Substitutions in an antibody Fv modelled against a WYL domain protein

The target is a WYL domain-containing protein from Pseudomonadota.

Target sequence: MWSDEQKFEVVIKVTNVVAEYFQRRDLIVGQVIEKELIDGGLIISSKVSHKNEILPVVQYWLPHLRIISPENLQQELEAKMKKYLGI

Starting Fv, numbered sequentially along each chain: VH: EVQLLESGGGLVQPGGSLRLSCAASGFTINDYTMAWVRQAPGKGLEWVSRIYAGSDYTHYADSVKGRFTISRDNSKNTLYLQMNSLRAEDTAVYYCAGSKRKYDGEFGWTNPRYFEHWGQGTLVTVSS VL: DIQMTQSPSSLSASVGDRVTITCRASQSIRDRLAWYQQKPGKAPKLLIYKASTLHTGVPSRFSGSGSGTEFSLTISGLQPDDFATYYCQQYRYLPFTFGQGTKVEIK

Predicted complex (target, then binder):
């Protein structure tokens, strides 16, 4: 059994404001820069076993990181923020 | 068909300034991620700076950050490198290089990180 | 910064020979590696990107292999046009960095 079969891929958009940090070293586990967008942002991916490997890093870099897929992780993050803000 | 021609090199004293130009022909420079790469005499290649296709987003090597400025003039189809506070270690042949942006159906236009096309180079000598 | 180390620094070979040049990265760059050819007094020319993908117009006698930290460029059946200096470049991380070069000379 390959370890990849127990993991799922997370795809994240990084804004140009913080993109260079991610270009100089890995800031998420198994970071892969998939695309460099023309506005200076990035599309990056990571394979993780559990959301807790990724959500804390995305939260640390808010609002400059946005989860593109899986959509339910982004929805979960947004729900946390709404609860925190009382909306 | 893609051609890049650098100019503006020469002899300059330490602390001086120089502006390099790179005229592009056979393509629209704004469709290419453009870069400067330099080569000191008898030495290897060193990446200096790049500017993204379609935007003014830029990156610099630490050794030139704050002293060099890459820019593009789309109306002249020309890339520039403004070099200020020049030092002896900046002595090199400066190459203009570029790679065509790639279209990704999901993410739109993206920028390559390697250099498909190169100019002939222009020599900058920084000497007292 | 990622240090790229090439070996050998130079080699002598005859037309028709098979030569292999290696490039080692100081940490994993996955497959984010390009190879360039440079002749004296000329600009570099892209040969290979993504470790093994031949750039358009490059002869099939050139091939690349490797991933992670270890990479090779192989020229099968050297031609007179292939006597040049070869550079590897990593593009996983900024700053982009090049190997110091490998000079391929006629024997």
């Amino acid at each position: 059994m390959w370890s990849d079969e127990q993991k799922f891929e997370v795809v994240i958009k990084v804004t140009n404001v913080v993109a260079e940090y991610f270009q100089r070293r890995d800031l998420i586990v198994g970071q892969v820069i998939e695309k460099e967008l023309i506005d200076g942002g990035l599309i990056i991916s990571s394979k993780v076993s559990h959301k807790n490997e990724i959500l804390p890093v995305v939260q640390y870099w808010l609002p400059h990181l946005r989860i593109i897929s899986p959509e339910n992780l982004q929805q979960e993050l947004e729900a946390k923020m709404k609860k925190y803000l009382g909306i | 068909e893609v051609q890049l021609l650098e100019s503006g090199g020469g002899l300059v004293q330490p602390g001086g300034s120089l502006r390099l130009s790179c005229a592009a022909s056979g393509f629209t420079i704004n469709d290419y991620t453009m870069a400067w790469v330099r080569q000191a005499p008898g030495k290897g290649l060193e990446w200096v700076s790049r500017i993204y296709a379609g935007s003014d987003y830029t990156h610099y090597a630490d050794s030139v950050k704050g002293r060099f400025t890459i820019s593009r003039d789309n109306s002249k189809n020309t890339l520039y490198l403004q070099m200020n506070s020049l030092r002896a270690e900046d002595t090199a042949v400066y190459y203009c290089a570029g790679s065509k942006r790639k279209y990704d159906g999901e993410f739109g236009w993206t920028n390559p990180r390697y250099f498909e096309h190169w100019g002939q180079g222009t020599l900058v000598t920084v000497s007292s | 910064d990622i240090q790229m180390t090439q070996s050998p620094s130079s080699l002598s070979a005859s037309v028709g020979d098979r030569v292999t040049i290696t490039c080692r990265a100081s940490q994993s760059i996955r497959d984010r590696l390009a190879w360039y050819q440079q002749k004296p007094g000329k600009a570099p020319k892209l040969l290979i990107y993504k470790a093994s993908t031949l750039h358009t117009g490059v002869p099939s006698r050139f091939s690349g292999s490797g991933s992670g930290t270890e990479f090779s460029l192989t020229i099968s059946g050297l031609q007179p046009d292939d006597f040049a200096t070869y550079y590897c470049q990593q593009y996983r991380y900024l700053p982009f960095t090049f190997g110091q070069g490998t000079k391929v000379e006629i024997k």

All structures here are predicted, and every effect on binding is a computed judgment of the modelled interface, not a measurement.

The starting design is the first template, and round one applies light-chain L94I. The leucine rests against target Q23 and shares a backbone hydrogen bond with it. The variant ranks about level, so the template is unchanged. Isoleucine preserves both interactions and also reaches target E20 and R24, but the wider contact brings no predicted benefit.

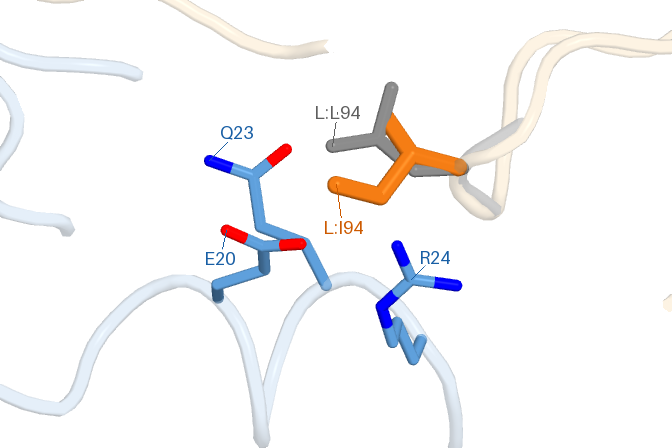
Light-chain L94I beside target E20, Q23 and R24, with the old side chain gray, the new one orange and target residues blue. Each close-up shows one of several predicted models, with close polar atoms joined by dashes; a bond that most other predictions lack is treated as absent in the text.

Round two makes heavy-chain F107G in CDR-H3, where the phenyl ring lies on target I43. The modelled interface improves, and this variant becomes the template. Glycine has no lasting contact with the target, and other interactions disappear too, including the backbone hydrogen bond from heavy-chain W109 to target I38. These losses do not explain the gain, though glycine may let this version of the loop settle differently.

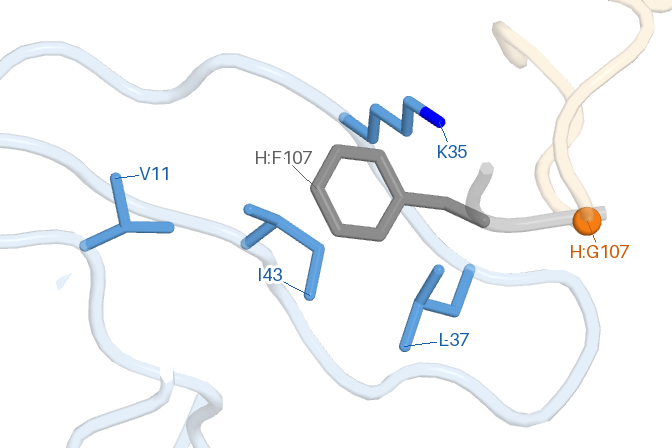
Heavy-chain F107G with target K35, L37 and I43.

Round three combines heavy-chain N111R with light-chain R30L+Y93Q. In the template, N111 only grazes target E36 and L37, and R30 grazes Q31 and V32, while Y93 lies along target R24, R25 and D26 and hydrogen-bonds to the aspartate. The combination ranks far lower and is discarded. The model cannot place it reliably on the target, and the blame cannot be divided among the substitutions.

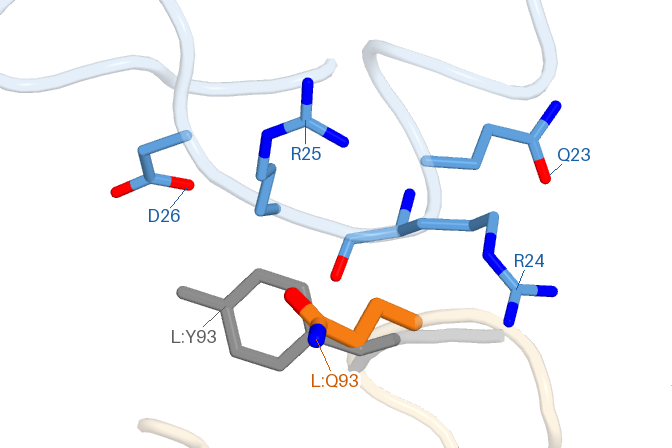
Light-chain Y93Q, laid onto the earlier design's pose, with target R24, R25 and D26.

Round four tests heavy-chain S55N in CDR-H2. The serine sits against target I38 and hydrogen-bonds to its backbone. By the model, the variant is much less likely to bind, and serine stays. No dependable binding arrangement emerges. Asparagine can also donate hydrogen bonds, but its longer side chain probably fits poorly so close to the target's main chain.

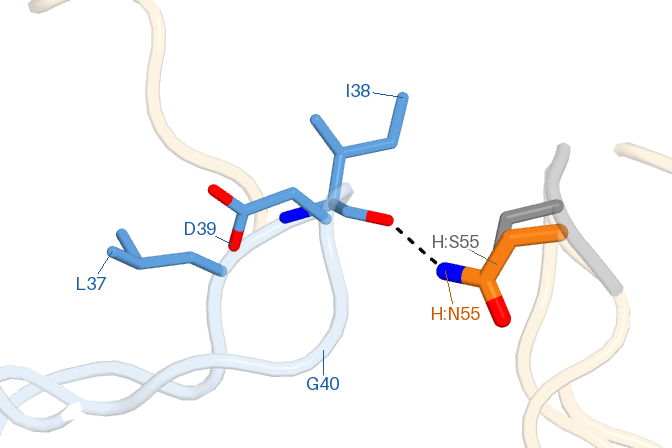
Heavy-chain S55N near target I38, D39 and G40.

Round five introduces heavy-chain Y57W. The tyrosine covers target N16, D39 and G40 and forms a hydrogen bond with the N16 backbone. Tryptophan underperforms badly in silico and is dropped. The position of the Fv becomes uncertain, so the cause can only be inferred: the indole is bulkier and lacks the hydroxyl that tyrosine offers to the loop.

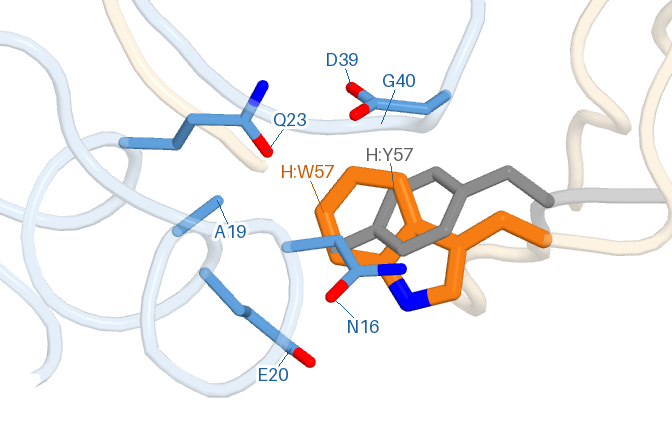
Heavy-chain Y57W near target N16, D39 and G40.

Round six brings heavy-chain Y52L+T110V+N111T. Y52 hydrogen-bonds to target E36 and contacts both it and G40, whereas T110 just brushes E36, and N111 brushes E36 and L37. The result is superior by the score and takes over as the template. L52 now leans on target I38, V110 lies against K35 and E36, and T111 meets E36 with a backbone-to-backbone hydrogen bond. Heavy-chain R101 also reaches I38, and W109 regains its backbone bond there. Valine and threonine favor extended conformations and may help CDR-H3 align with the target strand, although this round cannot credit any single substitution.

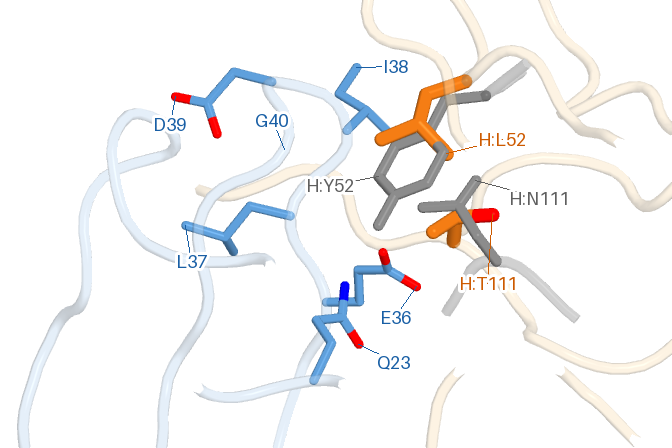
Heavy-chain Y52L and N111T with target E36, L37, I38 and G40.

Round seven tries heavy-chain Y57S, at the tyrosine that touches target N16 and G40 and bonds to the N16 backbone. The modelled interface deteriorates, and tyrosine is retained. Serine loses N16 and makes only glancing contact with D39 and G40. Taken with the tryptophan result, this suggests that the site needs both the size of tyrosine's ring and a hydroxyl held at that distance.

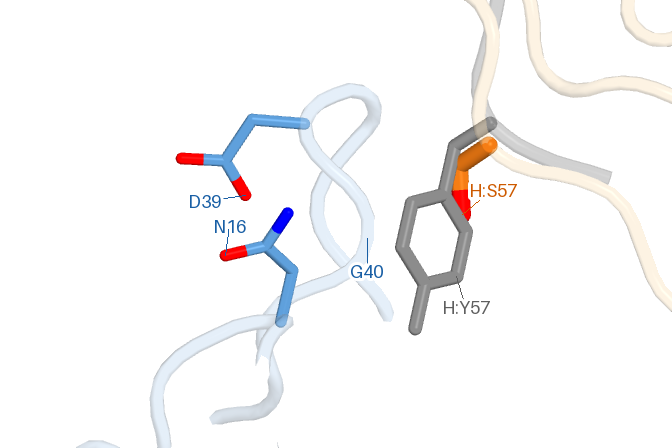
Heavy-chain Y57S with target N16, D39 and G40.

Round eight joins heavy-chain R113S to light-chain R30W+L94W. R113 forms a salt bridge with target E36 and a hydrogen bond with Q23. R30 bonds to the target G30 backbone and rests on V32, and L94 holds its contact and backbone bond with Q23. This variant is far inferior by the score and is set aside. It yields no trustworthy docking geometry. Losing the salt bridge and adding bulky rings are both plausible causes, and the round does not separate them.

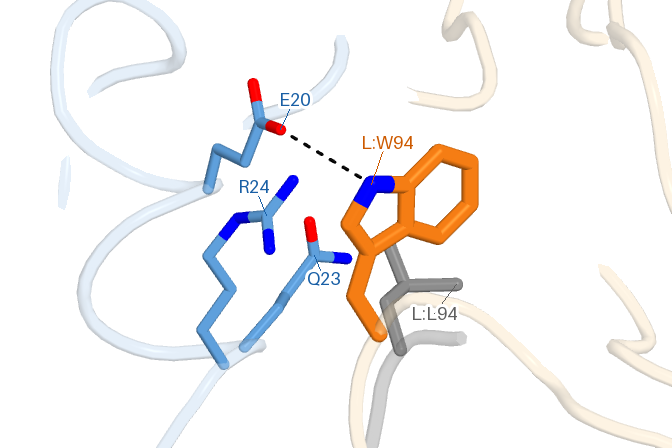
Light-chain L94W near target E20, Q23 and R24.

Round nine makes light-chain L94Q alone, again replacing the leucine that lies against target Q23 and bonds to its backbone. Glutamine ranks lower, leaving the template as it is. It keeps the same interactions, so contacts alone do not account for the drop. Since isoleucine is tolerated, the position may prefer a medium-sized nonpolar group, which costs less than an amide to withdraw from water.

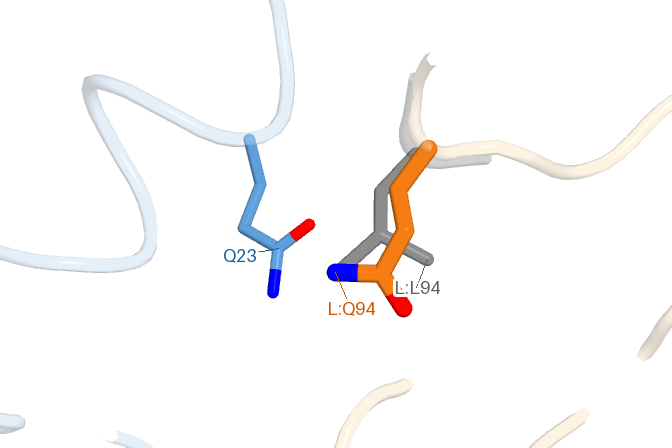
Light-chain L94Q against target Q23.

Round ten applies heavy-chain G107F, putting the original residue back where glycine has no persistent target contact. The variant outperforms the template in silico and replaces it. The ring again covers target I43, while heavy-chain D104 stops packing against K35 but keeps a salt bridge to it. Both removing and restoring phenylalanine have thus been favorable, in different backgrounds. The round-six substitutions may position the loop so that this hydrophobic contact now pays.

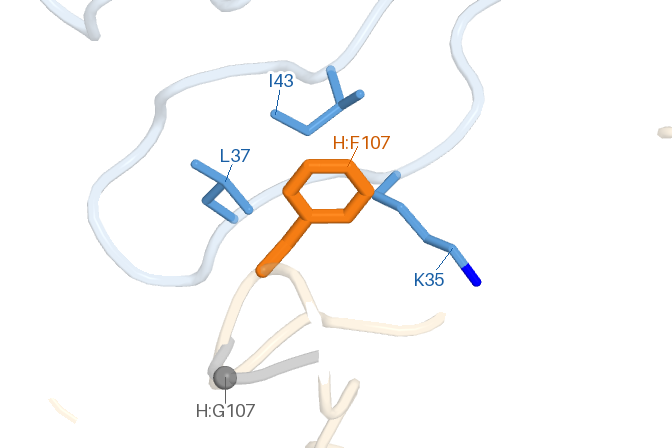
Heavy-chain G107F, with the old binder laid onto the new pose, beside target K35, L37 and I43.

Round eleven tests light-chain R32H in CDR-L1, where arginine hydrogen-bonds to the backbone of target I33. The model finds this variant less likely to bind, so arginine remains. Histidine touches I33 but forms no hydrogen bond with it. Its shorter side chain probably cannot present a donor to the strand as arginine does.

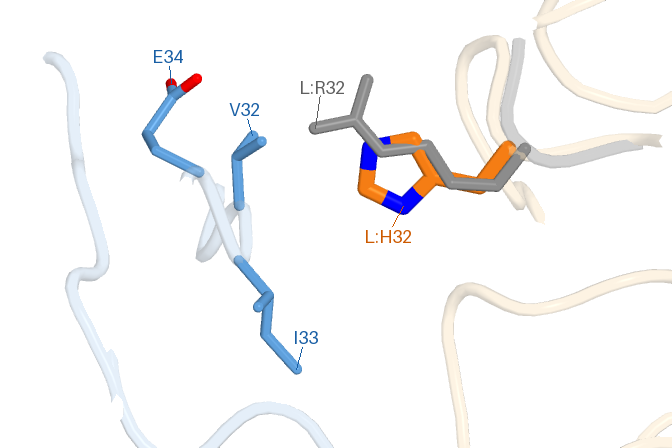
Light-chain R32H with target V32, I33 and E34.

Round twelve makes heavy-chain T111N, a return to the starting residue. The threonine packs against target E36 and shares a backbone hydrogen bond with it. The modelled interface deteriorates sharply, and threonine is kept. Asparagine retains the backbone bond and adds one to the target L37 backbone, but its packing on E36 is gone, as is the contact between heavy-chain L52 and target I38. This isolates threonine as important in the present background, perhaps because its compact, branched side chain steadies the loop against the strand.

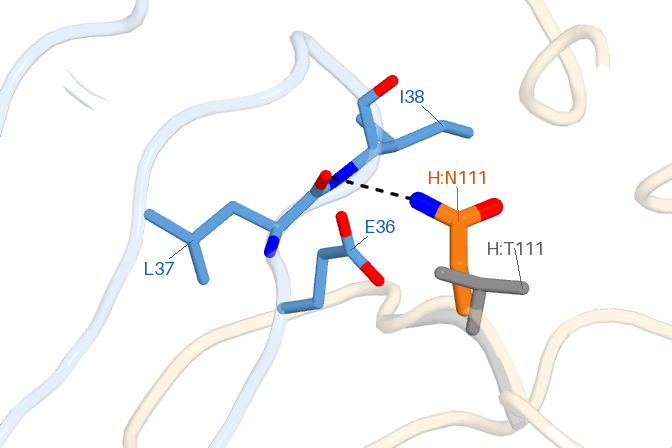
Heavy-chain T111N with target E36, L37 and I38.

Round thirteen introduces light-chain Y93R. The tyrosine lies across target R25 and D26 and hydrogen-bonds to D26. The score hardly distinguishes the two designs, and the template stands. Arginine keeps the R25 contact and forms a salt bridge with D26, and light-chain R32 gains another with target E34. The cost of desolvating charges, or of placing one near target R25, may cancel the advantage.

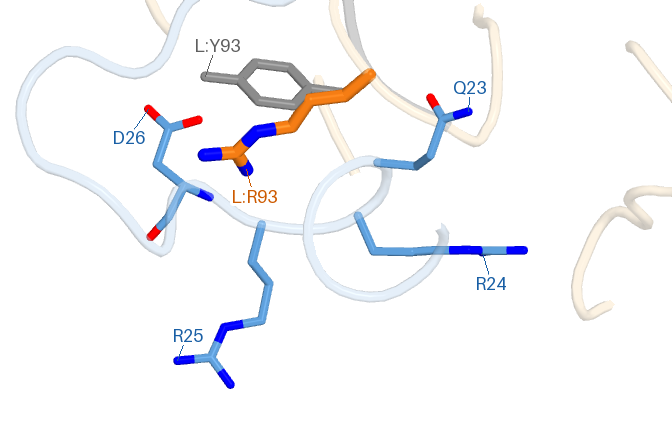
Light-chain Y93R with target R24, R25 and D26.

Round fourteen combines heavy-chain R113Y with light-chain Y93W+P95I. R113 engages target Q23 by a hydrogen bond and E36 by a salt bridge, Y93 contacts R25 and bonds to D26, and P95 only skims R24. The design ranks much lower and is not adopted. Y113 keeps the Q23 bond and touches E36, W93 spreads over Q23, R24 and R25, and I95 meets R24. This packing apparently fails to replace the lost polar links to E36 and D26, though removing proline could also disturb CDR-L3. The individual effects remain unresolved.

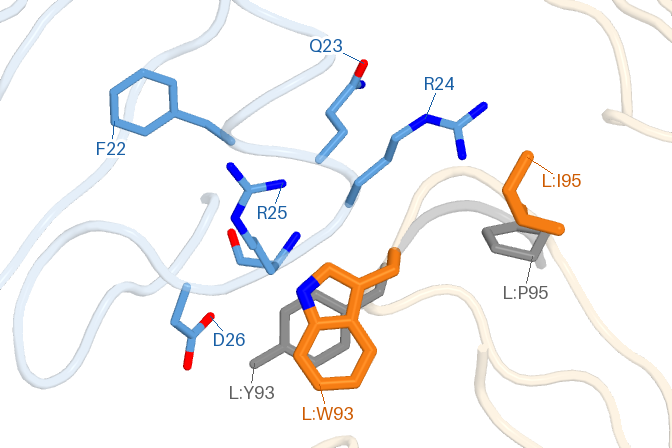
Light-chain Y93W and P95I with target Q23, R24, R25 and D26.

Round fifteen makes heavy-chain K102R, at a CDR-H3 lysine with no stable target contact. Performance in silico is essentially unchanged, and lysine stays. Arginine finds no regular partner either, as might be expected of a charge-preserving substitution outside the contact surface.

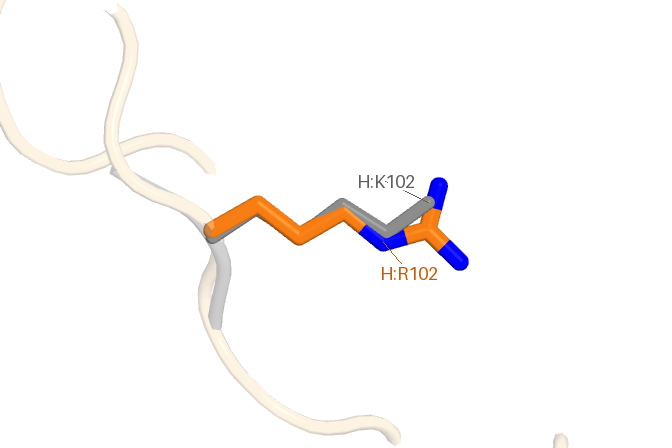
Heavy-chain K102R, with no target residue close enough to be drawn.

Round sixteen tries heavy-chain F107Y on the ring that covers target I43. The variant ranks about the same, so the template keeps phenylalanine. Tyrosine maintains the I43 contact and also touches target K35. The shared aromatic ring seems to do the useful work, with little added by the hydroxyl.

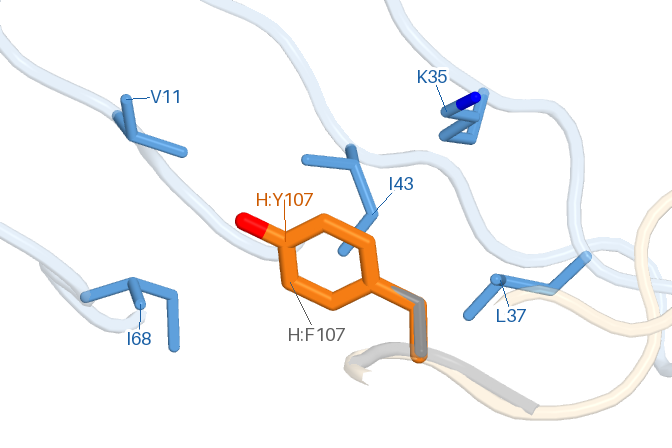
Heavy-chain F107Y with target K35, L37 and I43.

The best design overall is the template from round ten, which differs from the start by heavy-chain Y52L+T110V+N111T. It ranks far higher than the starting Fv, and its interface is predicted with confidence.

Final sequence: VH: EVQLLESGGGLVQPGGSLRLSCAASGFTINDYTMAWVRQAPGKGLEWVSRILAGSDYTHYADSVKGRFTISRDNSKNTLYLQMNSLRAEDTAVYYCAGSKRKYDGEFGWVTPRYFEHWGQGTLVTVSS VL: DIQMTQSPSSLSASVGDRVTITCRASQSIRDRLAWYQQKPGKAPKLLIYKASTLHTGVPSRFSGSGSGTEFSLTISGLQPDDFATYYCQQYRYLPFTFGQGTKVEIK

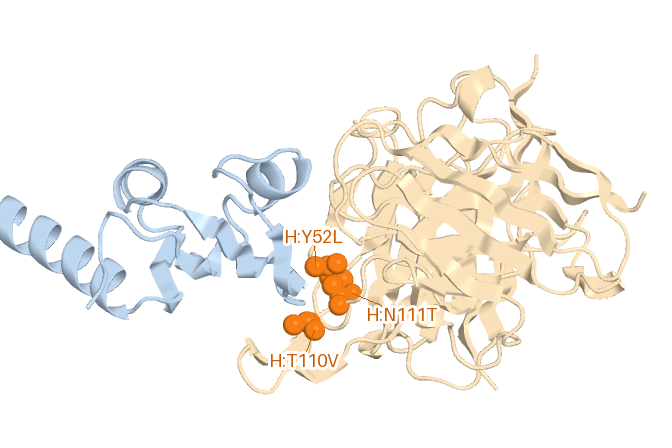
The whole final complex, with the target pale blue, the binder pale orange and side chains that differ from the start as orange spheres.

The predictions favor a binder that follows the target's backbone from K35 to I38. Heavy-chain W109 and T111 supply main-chain hydrogen bonds, and threonine is strongly preferred to asparagine at 111. Nonpolar L52 and V110 cover target I38 and the K35–E36 stretch, although neither is tested alone. With these in place, an aromatic ring at heavy-chain 107, either phenylalanine or tyrosine, suits target I43.

Around this center, the model favors donors of the proper length for the target's backbone: small heavy-chain S55 for I38, heavy-chain Y57 for N16, and light-chain R32 for I33. Light-chain 94 accepts leucine or isoleucine against target Q23, and light-chain 93 accepts tyrosine or arginine as a partner for D26. The best design also pairs heavy-chain R50 and R113 with target E36, heavy-chain D104 with K35, and light-chain R92 with D26, while framework heavy-chain D62 and K65 meet target R24 and E20. None of these charged residues is varied on its own, though both combinations that remove R113 rank far lower.

The predictions argue against asparagine at heavy-chain 55 or 111, tryptophan or serine at heavy-chain 57, histidine at light-chain 32 and glutamine at light-chain 94. They also caution against valuing an extra contact for its own sake, since a new hydrogen bond or salt bridge can leave the modelled interface no better, or accompany a much poorer fit.